# A minibinder for the THUMP domain of a tRNA sulfurtransferase

## The starting interface

The starting design is an 80-residue helical minibinder that sits against a helix and neighbouring loops of its target, the THUMP domain of Pseudomonas fluorescens tRNA sulfurtransferase.

Target sequence: KEMGERLTCMPGIAHFLQIDEYPLGDFDDITEKCKQHYGDALAGKIFSVRCKRAGKHAFSSMDVEKYVGSKLRRECGAAGIDLKQPEIEVRIEVRDKRLFVIHSQ

Starting design: MSLEEKQQLFYDFFYPTPVTASVEEYLRQLDLYEKEVRAKGFSEKALSQFPLVREEYRKKASGEQPDDEVFENWRDSLFQ

Computed backbone of the complex, before any changes:
């Protein structure tokens, strides 16, 4: 367990960010990874997906956000999507051939 | 227009189009959305982003690397 490298402590915040790393799969695989970390929490909630991308890909970050957001909304029973003030922000990063799912504990 | 209404307008026009749809379909949806955005009185900053977004979809069709900042600026401007 590499808590120090996968956790961030921000001033004024009493909790930490956790980052889980995977090989990059297709958009359905990205969705499944997000469901593993956020699925139960999304039920009945307004959420958004934020994807940051580094490296060369045939897709934009918005392509990922659109696909994953639509699937999570339907499959996890979310109340809707709010792109500016969500109750939950599903944060991911796609870097080269790696996927990072970022969530707070 | 409330933030919630702006987001719903964006969602209704943008999200139903599959990622695999043709560039022509994306551009058609974008044209319809721009007409609604203009009719609803969004800011000139928001309206000014549409040509940049169109160019990114054309770049995607030609295999060029998309510029995420263009899409982020566009989306942010729509929800101001």

All structures and effects on binding described here are computed predictions, not laboratory measurements.

Binder helix 1 lies along target K66, I81 and L83, while helix 4 covers target M62 and the loop before it follows target R53, K56 and H57. Salt bridges join binder K60, D68 and R75 to target D63, R53 and E65, respectively.

Edits always name binder residues. Each candidate is made from the best design so far, the incumbent, and its edits carry forward only if it takes that place.

## Helix 1 and the binder's loops

Q: In the starting design, binder F14 contacts target K66, binder Q65 meets target K56 and the H57 backbone, and binder A39 and D76 have no stable partner. Does F14Q+A39E+Q65S+D76E weaken or strengthen predicted binding?

A: It strengthens predicted binding and becomes the incumbent. S65 keeps the old contacts and adds a hydrogen bond to target R53. The pose shifts, with binder F10 and Y11 replacing position 14 against target K66. The short hydroxyl side chain may suit this polar loop, but no edit is isolated.

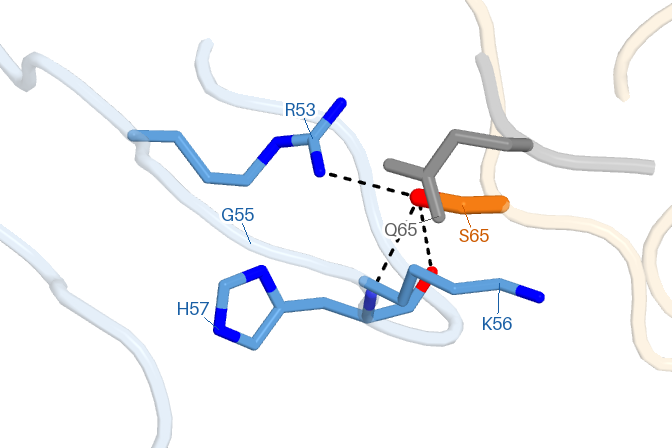
Q65S beside target R53, G55, K56 and H57, with the old side chain gray, the new one orange and target residues blue. Each close-up shows one of several predicted models, with close polar atoms joined by dashes; the discussion ignores those that don't recur across predictions.

Q: Binder F79 rests against target L83. What is the net effect of F79L on binding?

A: No net effect is predicted, so the incumbent stays. L79 only grazes target L83, but binder Y11 reaches that residue in a shifted pose, which may compensate.

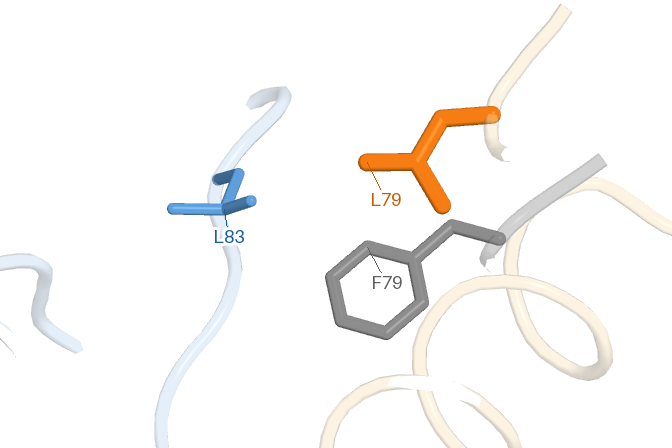
F79L beside target L83.

Q: Binder T17 brushes target Y67, while binder K35, K45 and N73 make no lasting contact. Would T17V+K35A+K45E+N73A bind better or worse than the incumbent?

A: Neither; predicted binding is about the same. V17 only skims target F27 and Y67, and new contacts from binder Y15 to target S70 and K71 bring no evident benefit.

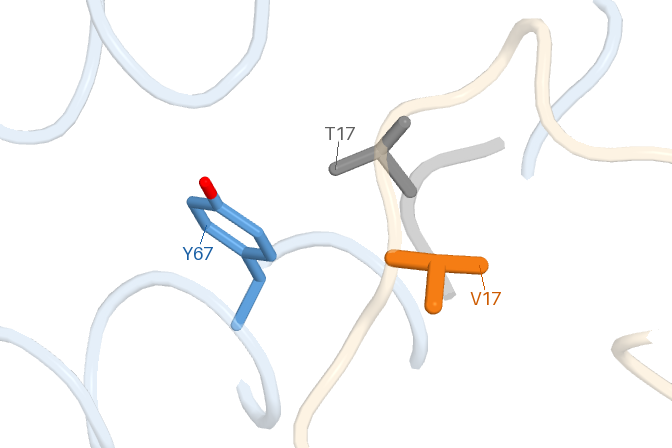
T17V beside target Y67.

Q: Binder F13 leans on target K66 and binder Y57 hydrogen-bonds to target D63; binder V37 and E55 lack stable contacts. Is F13Y+V37A+E55K+Y57L a tighter or a looser binder than the incumbent?

A: Looser, in the prediction. The pose shifts and both contacts disappear. Leucine has no hydroxyl to offer target D63, a plausible cost, though the other edits may contribute.

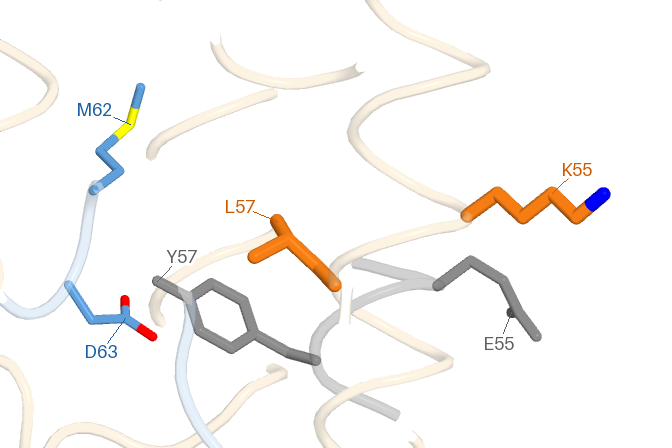
Y57L+E55K near target M62 and D63.

Q: Binder Y11 lies against target K66 and I81, and binder Y15 grazes target D63, K66 and Y67. Binder F79 meets target L83, while binder E36 has no regular partner. Does Y11L+Y15A+E36K+F79L weaken or strengthen binding?

A: It strengthens modelled binding, and all four edits carry forward. L11 covers target I81 and L83, L79 meets target L83 and K84, and A15 brushes target S70. Binder Q7 and F10 also settle onto target L83. Better burial of this hydrophobic patch is a likely reason, although F79L alone makes no difference.

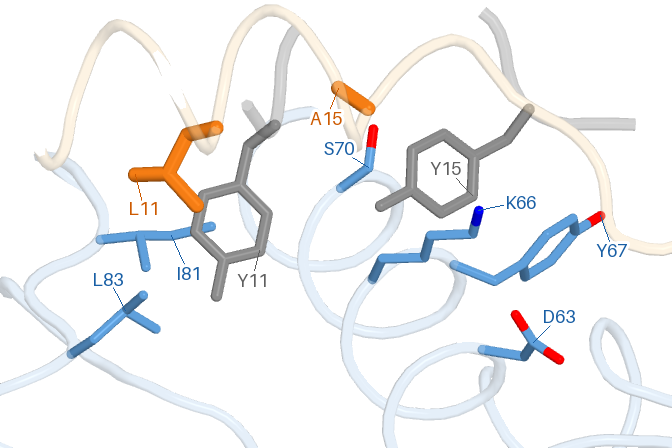
Y11L+Y15A with target D63, K66, Y67, S70, I81 and L83.

Q: Binder Y26 lightly touches target K66, and binder Q49 has no stable contact. What is the net effect of Y26E+Q49K?

A: A slight net gain in predicted binding makes this the incumbent. Binder K60 gains contact with target A58, but E26 sits near the like-charged target D63. The contacts do not clearly explain the gain.

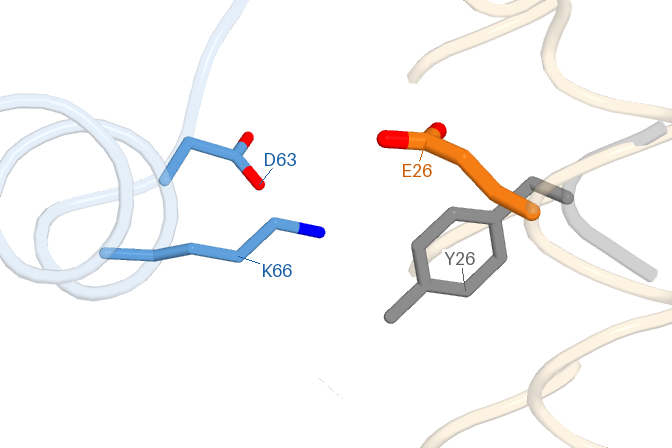
Y26E beside target D63 and K66.

## Around target R53 and K66

Q: Binder L11 and L79 share target L83, with L11 also on target I81. Binder T17 grazes target K66, and binder S65 bonds to target R53 and the H57 backbone. Would L11Y+T17I+S65N+L79F bind better or worse?

A: Far worse, by prediction. N65 keeps those bonds and adds one to the target G55 backbone, while I17 brushes target Y67. F79 stays on target L83, but binder Q7, F10 and Y11 no longer pack there. That loss may outweigh the added polar contacts.

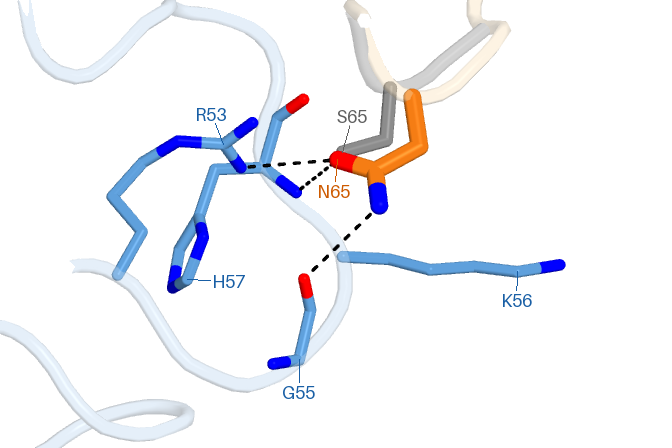
S65N beside target R53, G55, K56 and H57.

Q: Binder Q14 rests on target K66, and binder S65 engages target R53, K56 and H57. Is Q14W+S65G tighter or looser than the incumbent?

A: It is predicted to be looser. W14 spreads over target M62, E65 and K66, but G65 merely skims target H57. The added surface apparently cannot replace serine's hydrogen bonds.

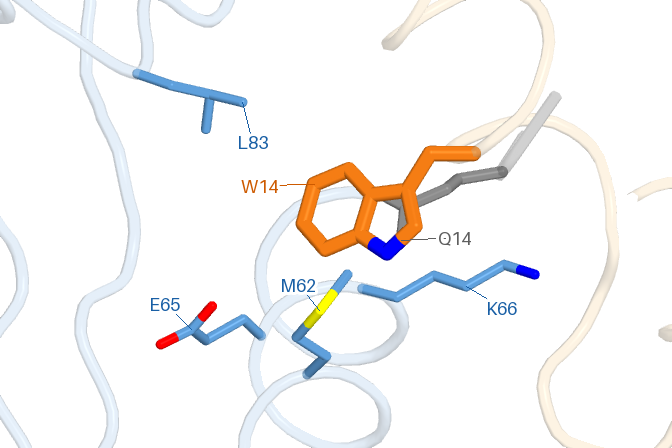
Q14W with target M62, E65, K66 and L83.

Q: Binder Q7 contacts target D82 and L83, binder Q14 meets target K66, and binder K60 pairs with target D63. Binder P66 lies on target F59 and S60, its backbone bonded to target R53. Does Q7V+Q14E+K60N+P66M weaken or strengthen binding?

A: It greatly weakens predicted binding, and the binder cannot be placed reliably. Removing a salt-bridging lysine and a loop-stiffening proline could be responsible, but there are no dependable contacts to check.

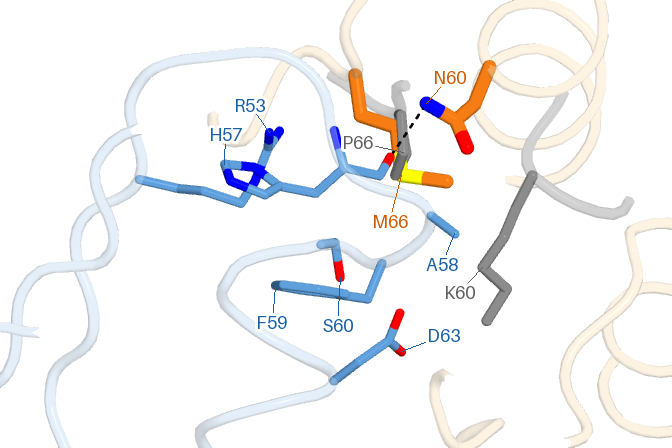
P66M+K60N with target R53, H57, A58, F59, S60 and D63.

Q: Binder S65 hydrogen-bonds to target R53 and the H57 backbone; binder V70 has no lasting contact. What is the net effect of S65D+V70I?

A: No net effect is computed. D65 forms a salt bridge with target R53 and keeps the backbone bond. Another short polar residue seems to do the same job, with no apparent bonus for charge.

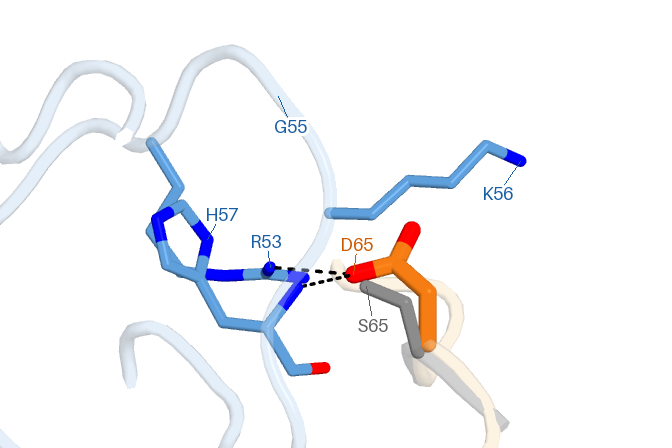
S65D beside target R53, G55, K56 and H57.

Q: Binder Q14 sits against target K66. Would Q14W alone bind better or worse than the incumbent?

A: Neither; it is expected to bind about equally. W14 contacts target E65, K66 and I81, while binder F10 and R75 leave target M62, perhaps an even trade. This points to glycine as the liability in Q14W+S65G.

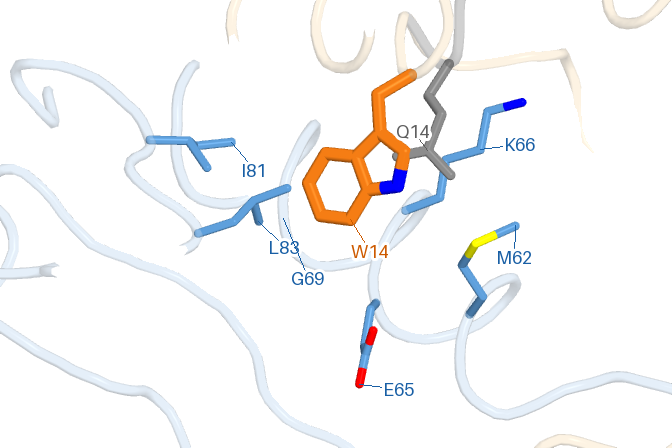
Q14W with target M62, E65, K66, G69, I81 and L83.

Q: Binder Q14 touches target K66, binder S65 bonds to target R53 and H57, and binder D67 lacks a stable partner. Is Q14L+S65I+D67N tighter or looser?

A: Far looser, as modelled. L14 still meets target K66, but I65 retains only its contact with target K56. Losing the loop's hydrogen bonds probably matters, though binder L11 also leaves target I81 and no edit is isolated.

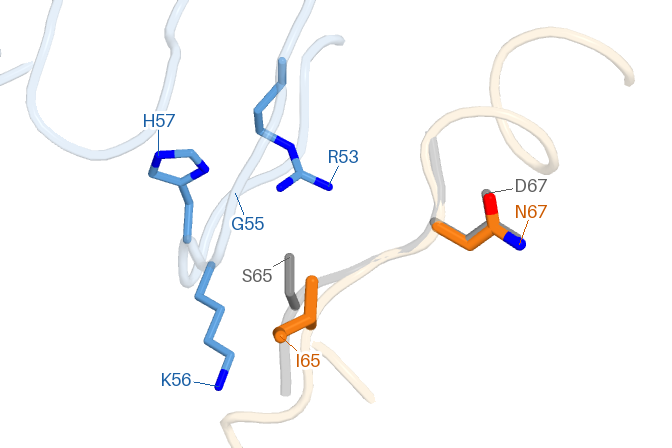
S65I+D67N beside target R53, G55, K56 and H57.

## Helix 4, its neighbouring loop and target M62

Q: Binder Q14 and, faintly, T17 touch target K66. Binder F71 covers target S60 and M62, and binder L79 meets target L83. Does Q14W+T17E+F71Y+L79I weaken or strengthen binding?

A: It weakens predicted binding. E17 forms salt bridges with target R73 and R74, Y71 hydrogen-bonds to target E65, and W14 and I79 touch target L83. However, the pose shifts, taking binder Q7 off target L83 and binder F10 off target M62. The new polar pairs may not repay that displacement.

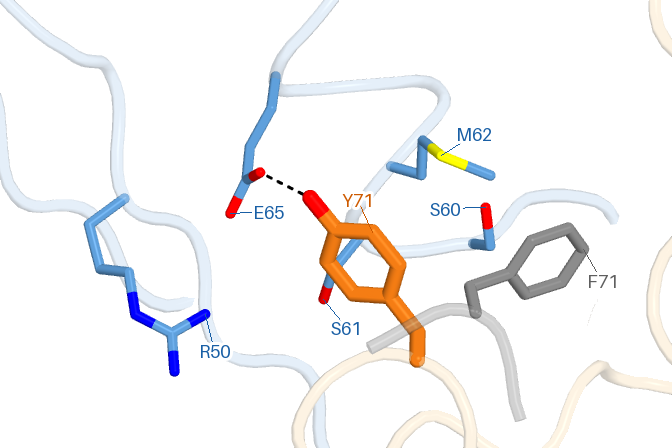
F71Y with target R50, S60, S61, M62 and E65.

Q: Binder S65 bonds to target R53 and H57 and leans on target K56. What is the net effect of S65G alone?

A: A net loss in predicted binding. G65 only brushes target K56 and H57. Here the edit is isolated, and the likely cost is the missing hydrogen bonds, perhaps along with a floppier loop.

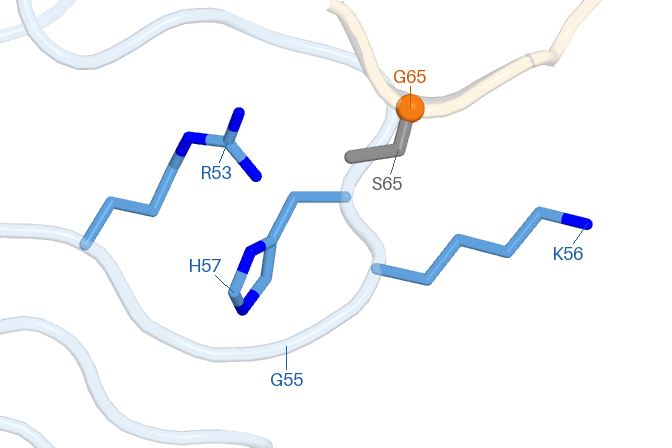
S65G beside target R53, G55, K56 and H57.

Q: Binder Q7 bonds to the target L83 backbone, binder S65 and P66 both bond to target R53, and binder V53 has no regular contact. Would Q7R+V53I+S65G+P66Y bind better or worse?

A: Far worse in the prediction, with no trustworthy placement on the target. S65G is already unfavourable alone. Both candidates that lose their pose replace binder Q7 and P66, so either position could matter too.

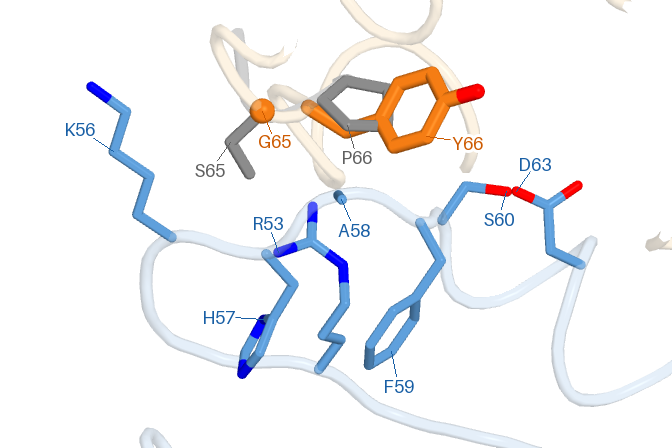
P66Y+S65G with target R53, K56, H57, A58, F59, S60 and D63.

Q: Binder F71 lies over target S60 and M62. Is F71I tighter or looser than the incumbent?

A: Slightly tighter by prediction, so it carries forward. I71 touches only target M62, which binder F10 and R75 leave, while binder E76 gains a salt bridge to target K84. These mixed changes offer no clear explanation.

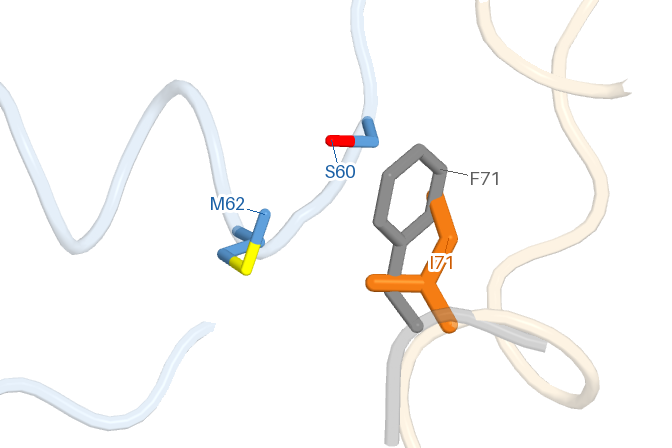
F71I beside target S60 and M62.

## Helices 1 and 2 and the loop between them

Q: Binder Y33, in helix 2, makes no persistent contact with the target. Does Y33F weaken or strengthen binding?

A: It weakens computed binding. F33 has no stable target partner either, and contact changes elsewhere do not explain the loss. The hydroxyl might support the binder's own fold.

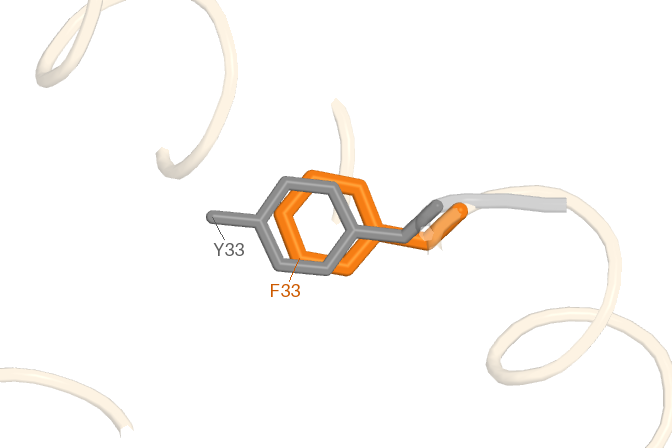
Y33F, with no target residue near enough to be drawn.

Q: Binder P16 has no lasting contact, binder T17 rests on target K66, and binder I71 meets target M62. What is the net effect of P16A+T17V+I71F?

A: A net gain in predicted binding, giving a new incumbent. The V17 backbone hydrogen-bonds to target K66, F71 regains target S60, and binder F10 and R75 return to target M62. Since I71F undoes a slight gain, the other edits are the likelier cause. Removing proline may let the adjoining loop settle.

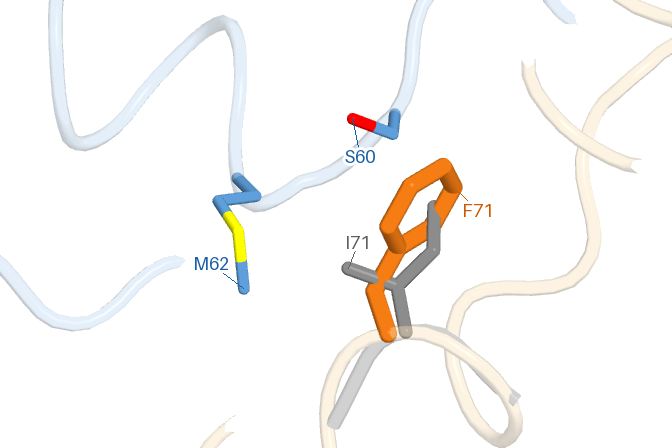
I71F beside target S60 and M62.

Q: Binder Q7 contacts target D82 and L83, binder V17 bonds to target K66, and binder K35 and K45 lack stable partners. Would Q7I+V17T+K35E+K45E bind better or worse?

A: Neither; predicted binding is about the same, and the incumbent stays. I7 lies against target L83 and K84, possibly offsetting glutamine's lost hydrogen bond. T17 keeps the backbone bond to target K66 and also bonds through its side chain.

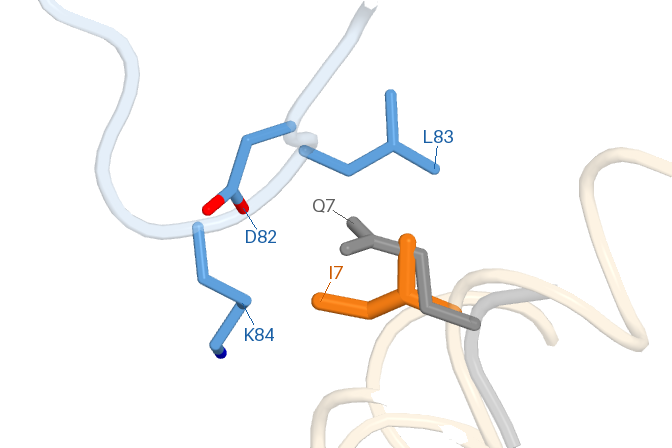
Q7I beside target D82, L83 and K84.

## The whole interface

The best design carries Y11L+F14Q+Y15A+P16A+T17V+Y26E+E36K+A39E+Q49K+Q65S+D76E+F79L and is predicted to bind far better than the start.

Final design: MSLEEKQQLFLDFQAAVPVTASVEEELRQLDLYEKKVREKGFSEKALSKFPLVREEYRKKASGESPDDEVFENWRESLLQ

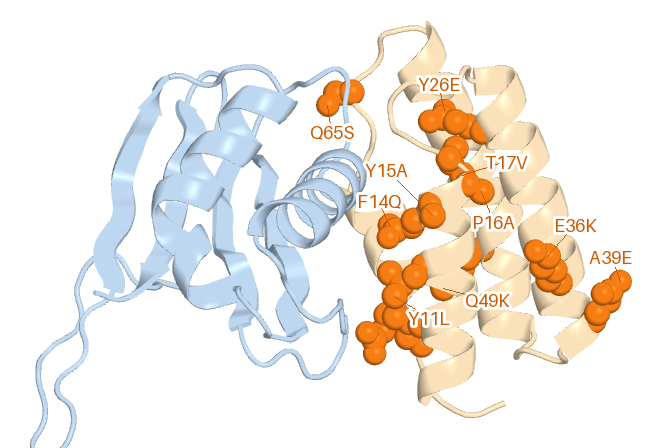
The final complex, with the target pale blue, the binder pale orange and side chains that differ from the start as orange spheres.

The predictions favor hydrophobic cover for target I81, L83 and M62, supplied by binder F10, L11, F71 and L79. Position 71 accepts isoleucine or phenylalanine, and extra bulk at position 14 adds nothing evident. Binder V19 covers target F27 and Y67, while the backbone at binder position 17 holds target K66 with either valine or threonine.

At target R53 and H57, they favor a short hydrogen-bonding residue, serine or aspartate, at binder position 65, beside the retained P66. The salt bridges from binder K60, D68 and R75 persist, joined by binder E76 to target K84, though none is tested alone.

The predictions argue against glycine at binder position 65 and against removing the binder Y33 hydroxyl. Less certainly, because the edits come in groups, they disfavor isoleucine at binder position 65, replacing binder Y57, K60 or P66, and giving up packing on target L83 for new polar contacts.